# Side-chain requirements of a minibinder against 4-carboxymuconolactone decarboxylase

The starting design was a helical minibinder of 85 residues, modelled with its second and third helices against 4-carboxymuconolactone decarboxylase from the Terrabacteria group. All structures and outcomes described here were computed, and none was measured in a laboratory.

Target sequence: MSETTQQSPVRKMLGDFAPKLVSLTDDVLFADVWERADLAPRDRSLITIAALVAGGNSEQLPFHLNLGKQNGLTQAEIVEAITHLAFYTGWPQAMSAVMVAKQTFEG

Starting binder sequence: GPLSPDNQELLDLFLAAEAEFKRFMRETGDAEAFFRELRREGYLAYYFMSPNEKRAFSAMVDYLVDYRRGLSAAEAEALVERLLQ

Predicted starting complex, target first:
Amino acid sequence: MSETTQQSPVRKMLGDFAPKLVSLTDDVLFADVWERADLAPRDRSLITIAALVAGGNSEQLPFHLNLGKQNGLTQAEIVEAITHLAFYTGWPQAMSAVMVAKQTFEG
Amino acid sequence: GPLSPDNQELLDLFLAAEAEFKRFMRETGDAEAFFRELRREGYLAYYFMSPNEKRAFSAMVDYLVDYRRGLSAAEAEALVERLLQ
């Protein structure tokens, strides 16, 4: 991506507006927590997706569906996970998540 | 037939991202570092991406997953063709 001497306009705008949030995201969330070996990235993605489905967080779900695939989850596995979660989080949340997943993967 | 302006934009966005990946690989040889940068940039920027930018992002993730698996260039081109349908 654009990691050379120049950052993207969006990253610059966010860094100017909320610099501490950006640094915590970069340095703690991704550079530290996501890199810890005690839980594999695939499993971290799976529990993150589950939390977003349960919380009804449609804004962040598409990003984590893509990251989940990057970390080794297949579309079939993600759809199966959402199906499973319908029995533990609620059918409206699961149906919303399935529609978000369809749009993200097919859209 | 010729692509619609919307589909042409989508193709252009994806090809630019692929070119960045190839440049990064020529300079570093480190695909996993690129994956981490895509995660870092995408996480913060995703809310502000246009619909086509989101589609290109998803397509680039699929491309990189296929790259990590060692899939052929023909399979990568098939991915691009499906994206535009």

Helix 2 supplied most of the nonpolar contact. Its Tyr43 lay against target Thr25, Leu29, Phe30, Gln60 and Phe63, flanked by binder Leu44, Tyr46, Tyr47 and Phe48. Binder Arg39, Arg40 and Glu41 formed salt bridges with target Glu35, Asp26 and Arg11, respectively. Helix 3 ran past target Asn66, Lys69 and Gln70 and met the target's last residue, Gly107. Each candidate was made from, and compared with, the best design so far, termed the template.

## Helix 2 and its surroundings

When Arg36 to Glu was introduced into the binder, predicted binding weakened sharply. The arginine, on helix 2, had only grazed target Glu35, yet the candidate could not be placed reliably. A carboxylate here probably repelled that glutamate, so charge may matter even where contact is slight.

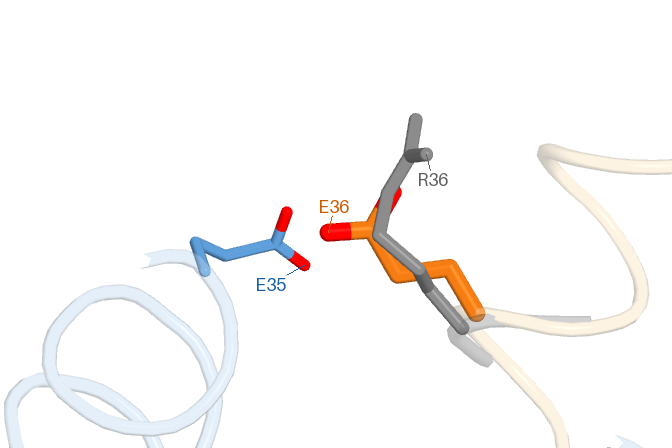
Binder Arg36 to Glu beside target Glu35, with the old side chain gray, the new one orange and the target blue. Only one of the repeated predictions is pictured each time, with dashes for its possible hydrogen bonds; the text goes by what most predictions agree on, which may be fewer bonds.

The paired substitutions Arg40 to Leu and Arg68 to Leu rendered the modelled binder far less sticky toward the target. Arg40 had paired with target Asp26 and made a backbone hydrogen bond to target Arg11, while Arg68 had bonded to the backbone of target Gln70. Leucine offers neither charge nor side-chain hydrogen bonds, which may explain why no dependable pose emerged, although the two effects were inseparable.

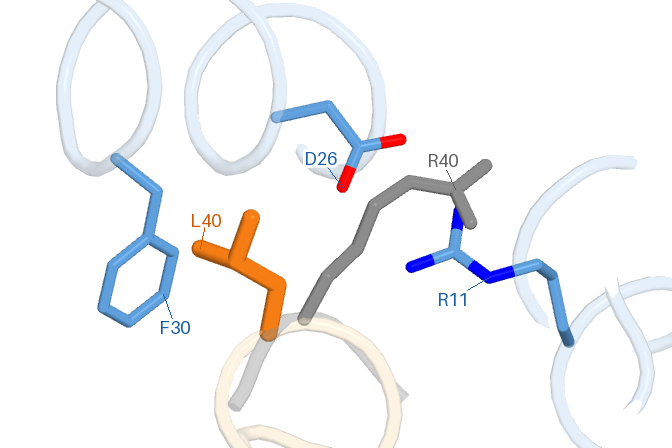
Binder Arg40 to Leu, laid onto the earlier design's pose, with target Arg11, Asp26 and Phe30.

Introducing Leu44 to Ile with Val65 to Lys greatly lowered predicted affinity. Leu44 had rested on target Arg11, Val22 and Thr25, and Val65 had brushed target Lys69 and Gln70. The new arrangement was uncertain. Isoleucine's branching near the backbone might have fitted poorly, or the added lysine might have repelled target Lys69.

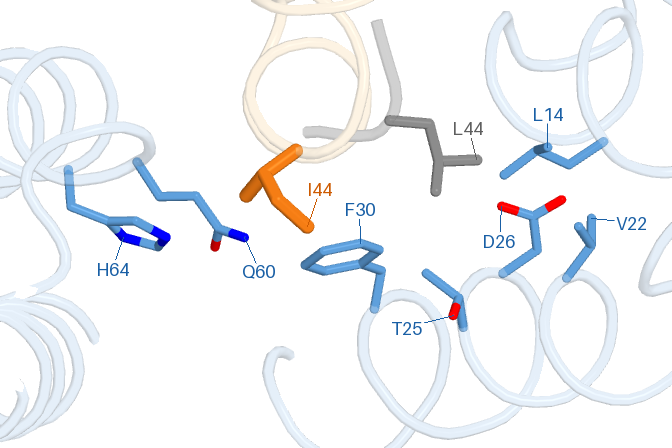
Binder Leu44 to Ile among target residues including Leu14, Val22 and Thr25.

With Asn7 changed to Ala, binding was predicted to stay about the same. Neither residue at this helix 1 position engaged the target steadily, and the loss of packing between binder Tyr47 and target Gln60 carried no evident cost.

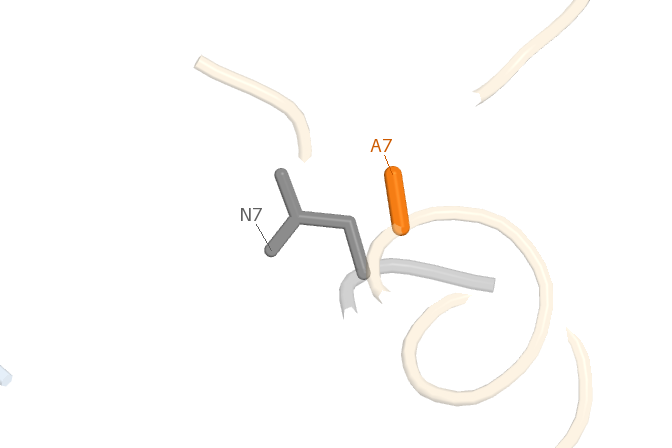
Binder Asn7 to Ala, with no target residue near enough to be drawn.

Leu38 to Tyr made the binder less adherent in the prediction. Leucine had lain against target Met1, whereas the tyrosine candidate had no well-defined placement, perhaps because a larger, more polar ring was hard to accommodate.

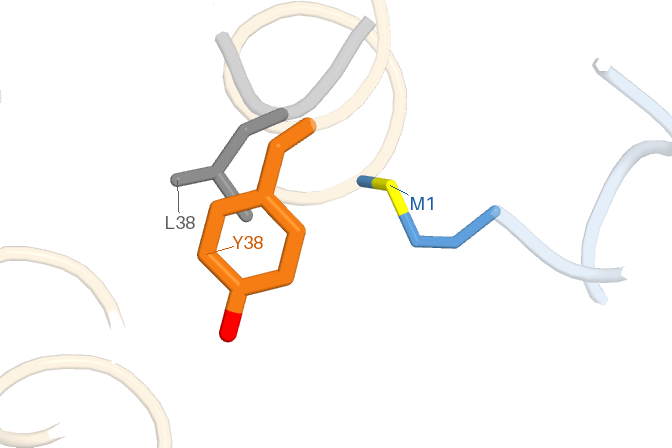
Binder Leu38 to Tyr beside target Met1.

Changing Tyr43 to Glu reduced computed affinity severely. The ring had occupied the largely nonpolar patch around target Leu29, Phe30 and Phe63, and no convincing complex formed without it. Glutamate presumably both removed aromatic packing and brought a charge to a surface poorly able to stabilize it. The starting design remained the template.

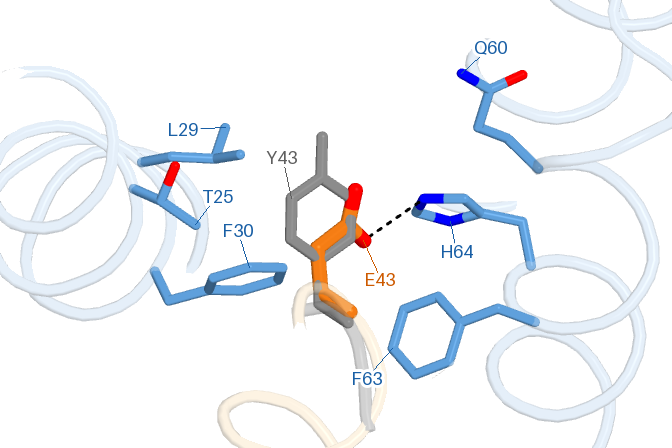
Binder Tyr43 to Glu with target Thr25, Leu29, Phe30, Gln60, Phe63 and His64.

## Helix 4 and the target's C-terminus

When Leu83 to Arg was introduced, predicted binding improved. Leucine had made no lasting contact, but arginine hydrogen-bonded to the backbone of target Phe105 and Gly107. Its length and donor groups suit the exposed carbonyls at a helix end. This apparently outweighed the loss of hydrogen bonds from binder Arg40 and Glu41 to target Arg11 and Ser8, and of binder Leu44's contact with target Val22. The candidate became the template.

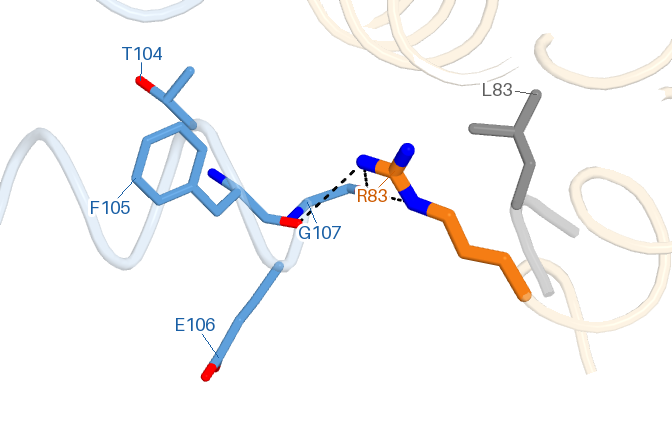
Binder Leu83 to Arg with target Thr104, Phe105, Glu106 and Gly107.

## The central nonpolar patch

Leu44 to Lys left the modelled binder much less sticky. In this template the leucine had touched target Arg11, Leu14 and Thr25, while the lysine candidate found no reliable position. A positive charge was probably unwelcome between a nonpolar side chain and an arginine.

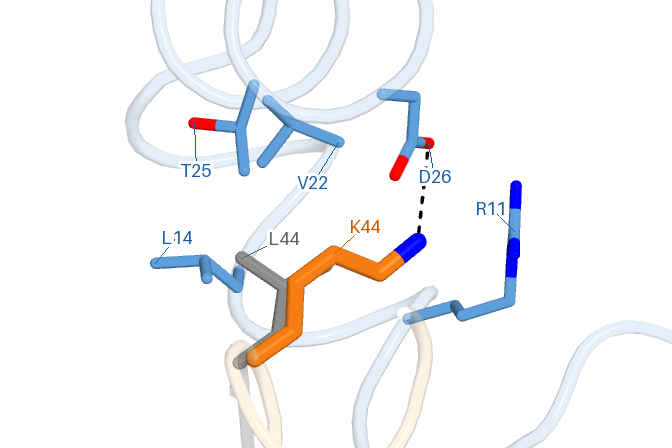
Binder Leu44 to Lys with target Arg11, Leu14, Val22, Thr25 and Asp26.

Introducing Tyr43 to Trp together with Tyr46 to Met cut expected affinity steeply. Both tyrosines had contacted target Phe63, with Tyr46 also covering target Pro62. No trustworthy pose remained to show whether the bulkier indole or the loss of the neighbouring ring was responsible.

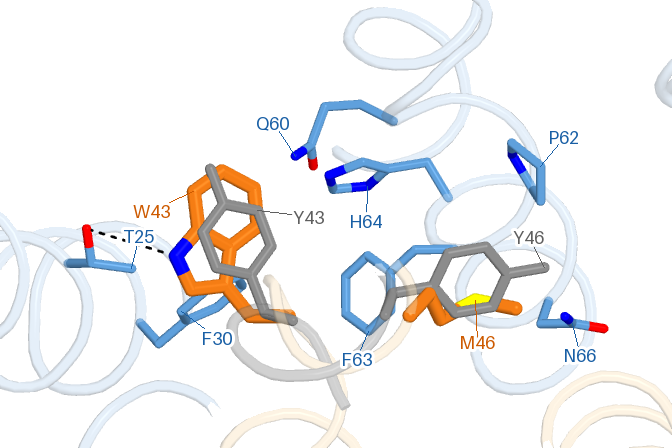
Binder Tyr43 to Trp and Tyr46 to Met near target Phe30, Pro62 and Phe63.

When Tyr43 to Asn was combined with Arg55 to Lys, binding was predicted to weaken greatly, and the docking became uncertain. A small amide seemed unlikely to cover target Phe30 and Phe63 as tyrosine had. However, Arg55 had leaned on target Gly107, and its replacement could also have contributed.

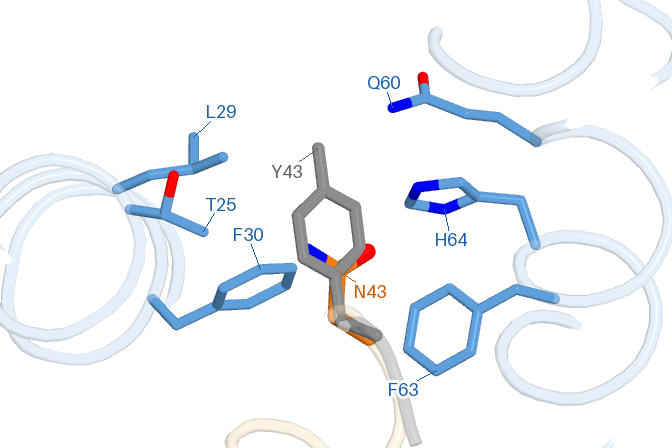
Binder Tyr43 to Asn near target Thr25, Phe30, Gln60 and Phe63.

Tyr43 to Phe with Phe48 to Leu rendered the binder about as sticky as the template in the model. Phe43 kept the contacts with target Thr25, Phe30, Gln60 and Phe63, suggesting that the ring mattered more than its hydroxyl. Leu48 retained target Val10 but no longer reached Met13 or Leu14, while binder Arg40 regained its backbone bond to target Arg11. Neither substitution was kept.

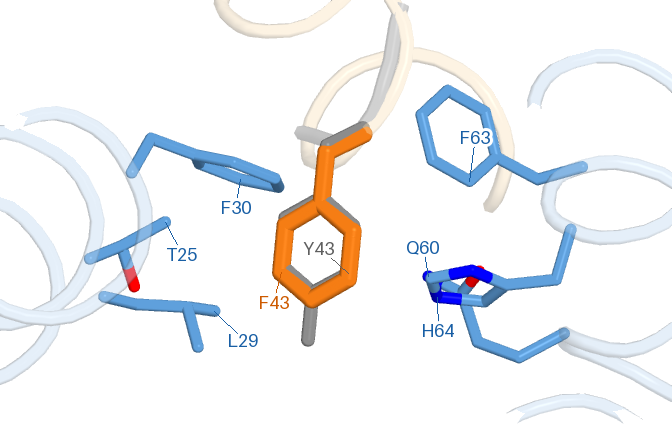
Binder Tyr43 to Phe near target Thr25, Phe30, Gln60 and Phe63.

## Along the target helix bearing Asn66 and Gln70

Introducing Ser58 to Thr left predicted affinity about level. Threonine preserved the hydrogen bond to target Asn66 and added packing against it, as its extra methyl group allows. Binder Glu41 also recovered its bond to target Ser8, but these gains brought no clear advantage, and serine stayed.

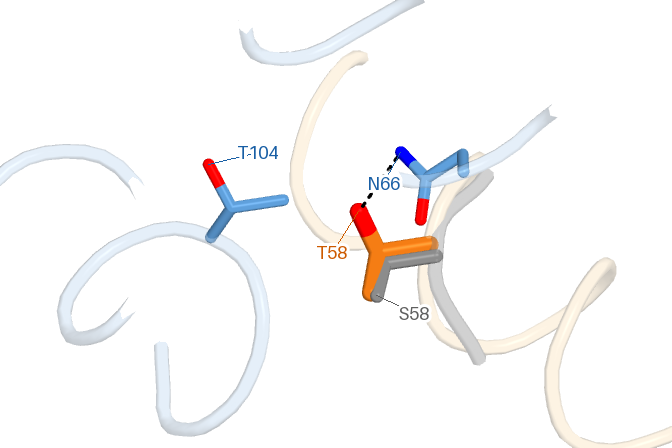
Binder Ser58 to Thr with target Asn66 and Thr104.

With Arg39 changed to Met, computed binding strengthened. Arginine had paired with target Glu35 and touched Phe30 and Leu67, whereas methionine lay along target Phe63, Asn66, Leu67 and Gln70. A flexible, uncharged chain apparently gained more from this surface than the salt bridge had supplied. Elsewhere, binder Glu37 and Val65 gained packing with target Thr4 and Lys69, respectively, and binder Arg40 lost packing with target Asp26. Met39 was carried forward.

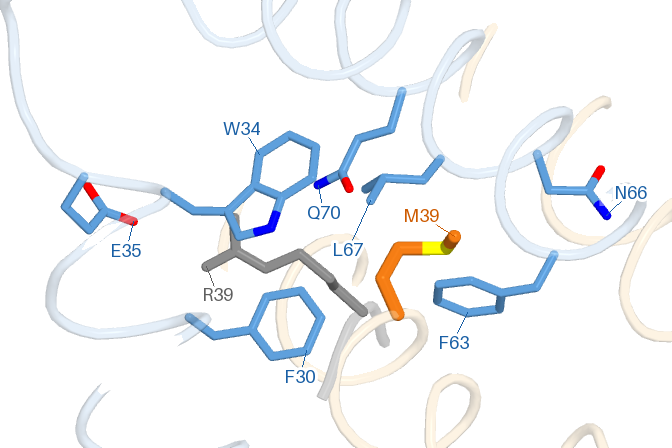
Binder Arg39 to Met among target residues including Glu35, Phe63, Asn66, Leu67 and Gln70.

Phe35 to Gly with Gly42 to Ser made the modelled binder stickier. Packing against target Gln70 dwindled to a glancing contact at binder position 35, and Ser42, like the glycine before it, scarcely met target Phe63. Binder Arg68 gained a hydrogen bond to Gln70, possibly given room by removal of the ring. Serine might also have steadied helix 2, so neither substitution could be credited alone. Both entered the template.

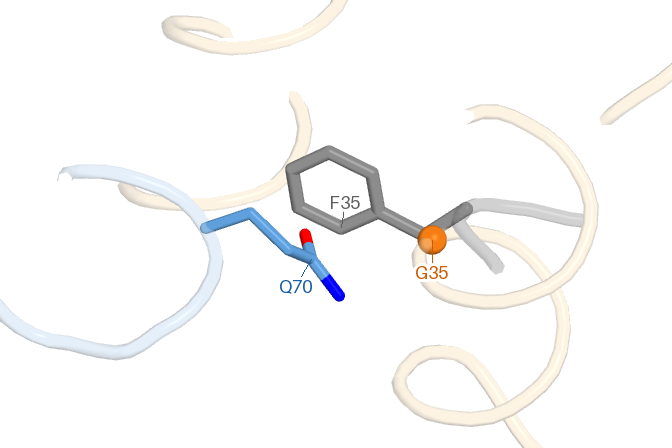
Binder Phe35 to Gly beside target Gln70.

## The flanks near the target's termini

Changing Glu37 to Gly roughly preserved expected affinity. By this stage the glutamate had no persistent contact with the target, and glycine made none either. The template was unchanged.

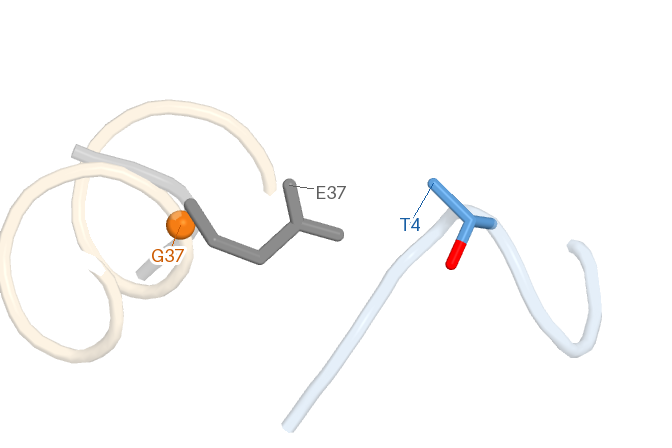
Binder Glu37 to Gly near target Thr4.

When Leu44 to Met and Arg83 to Asn were introduced, predicted binding fell substantially. Methionine contacted target Val10 and Leu14 in place of leucine's Val22 and Thr25. The shorter Asn83 lost the backbone hydrogen bonds to target Thr104 and Phe105, and binder Arg55 parted from target Gly107. Release of the C-terminus was a plausible cause, given the earlier benefit of Arg83, although the shifted packing may have added to it.

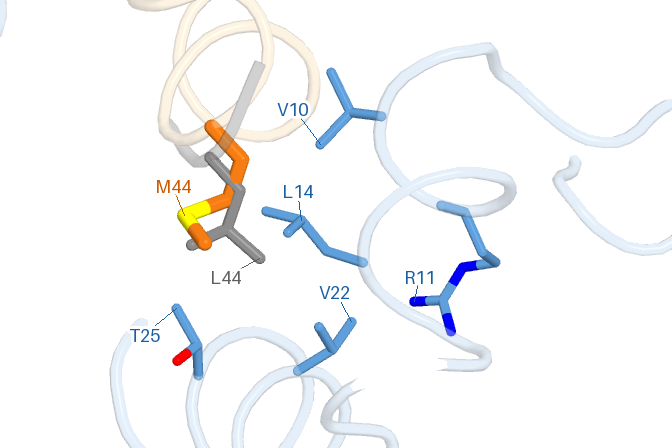
Binder Leu44 to Met with target Val10, Arg11, Leu14, Val22 and Thr25.

Ser42 to Asp with Tyr43 to Trp rendered the binder far less adherent in the prediction, with no credible bound arrangement. Ser42 had skimmed target Phe63, part of the patch that Tyr43 covered. Either a charge beside that surface or an oversized ring could have interfered. Tryptophan had now appeared in two poor candidates, but never alone.

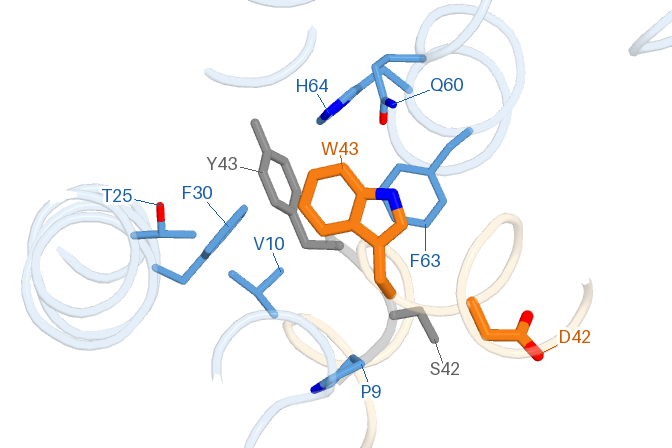
Binder Ser42 to Asp and Tyr43 to Trp near target Thr25, Phe30 and Phe63.

Introducing Arg55 to Met lowered computed affinity drastically. Arginine had rested against target Gly107, but the binder now adopted a different pose, in which methionine only brushed target Gln6. A positive charge near the target's terminal carboxylate may have helped orient the binder, although the contacts showed only packing there.

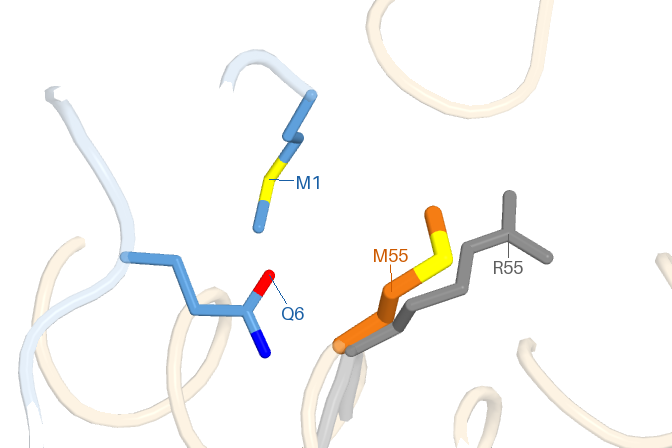
Binder Arg55 to Met, with the old binder laid onto the new pose, near target Met1 and Gln6.

When Leu10 to Val was combined with Phe57 to Leu, binding was predicted to improve. Position 10 made no steady target contact in either form. Phe57 had lain against target Phe63 and Asn66, whereas Leu57 met target Met1, and binder Glu32 gained a backbone hydrogen bond to target Gln70. The smaller side chains may have let the helices settle differently, but the contacts did not clearly explain the gain. Both substitutions were retained.

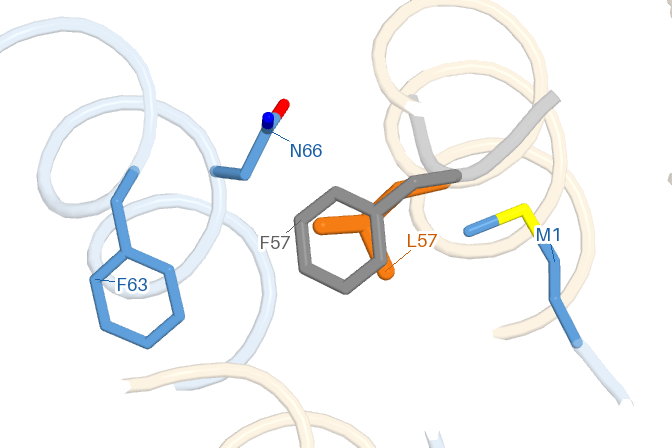
Binder Phe57 to Leu with target Met1, Phe63 and Asn66.

## The interface as a whole

That last candidate was the best overall, with a confidently modelled interface and far better predicted binding than the start. It carried Leu10 to Val, Phe35 to Gly, Arg39 to Met, Gly42 to Ser, Phe57 to Leu and Leu83 to Arg.

Final binder sequence: GPLSPDNQEVLDLFLAAEAEFKRFMRETGDAEAFGRELMRESYLAYYFMSPNEKRALSAMVDYLVDYRRGLSAAEAEALVERRLQ

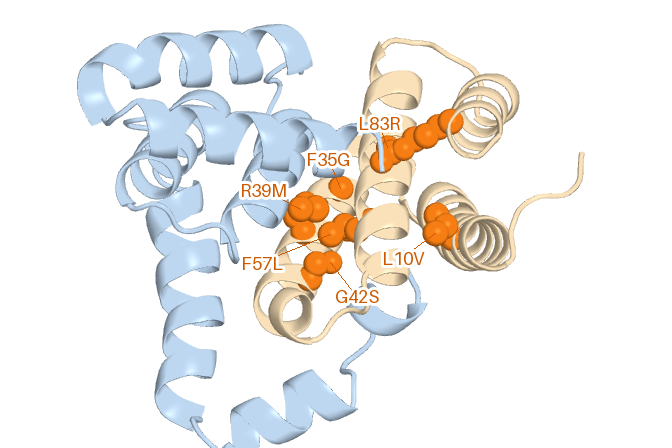
The final complex, with the target pale blue, the binder pale orange and side chains that differ from the start as orange spheres.

The predictions favored a nonpolar centre on binder helix 2: methionine at 39 along the target helix bearing Phe63 and Leu67, tyrosine or probably phenylalanine at 43 against target Phe30 and Phe63, and leucine at 44 near target Thr25. Binder Tyr46 and Tyr47 extended that surface. At the edge they favored long, basic side chains, with binder Arg55 and Arg83 at the target's C-terminus and binder Arg36 near target Glu35. Binder Asp62 and Arg68 made polar contacts with target Lys69 and Gln70, though neither was varied alone.

The predictions disfavored glutamate at binder positions 36 and 43, lysine at 44, tyrosine at 38 and methionine at 55. Tryptophan at 43 and leucine at 40 and 68 also appeared unfavorable, but only in paired substitutions. Overall, they favored keeping charge off the central patch and placing long hydrogen-bond donors within reach of the target's exposed backbone.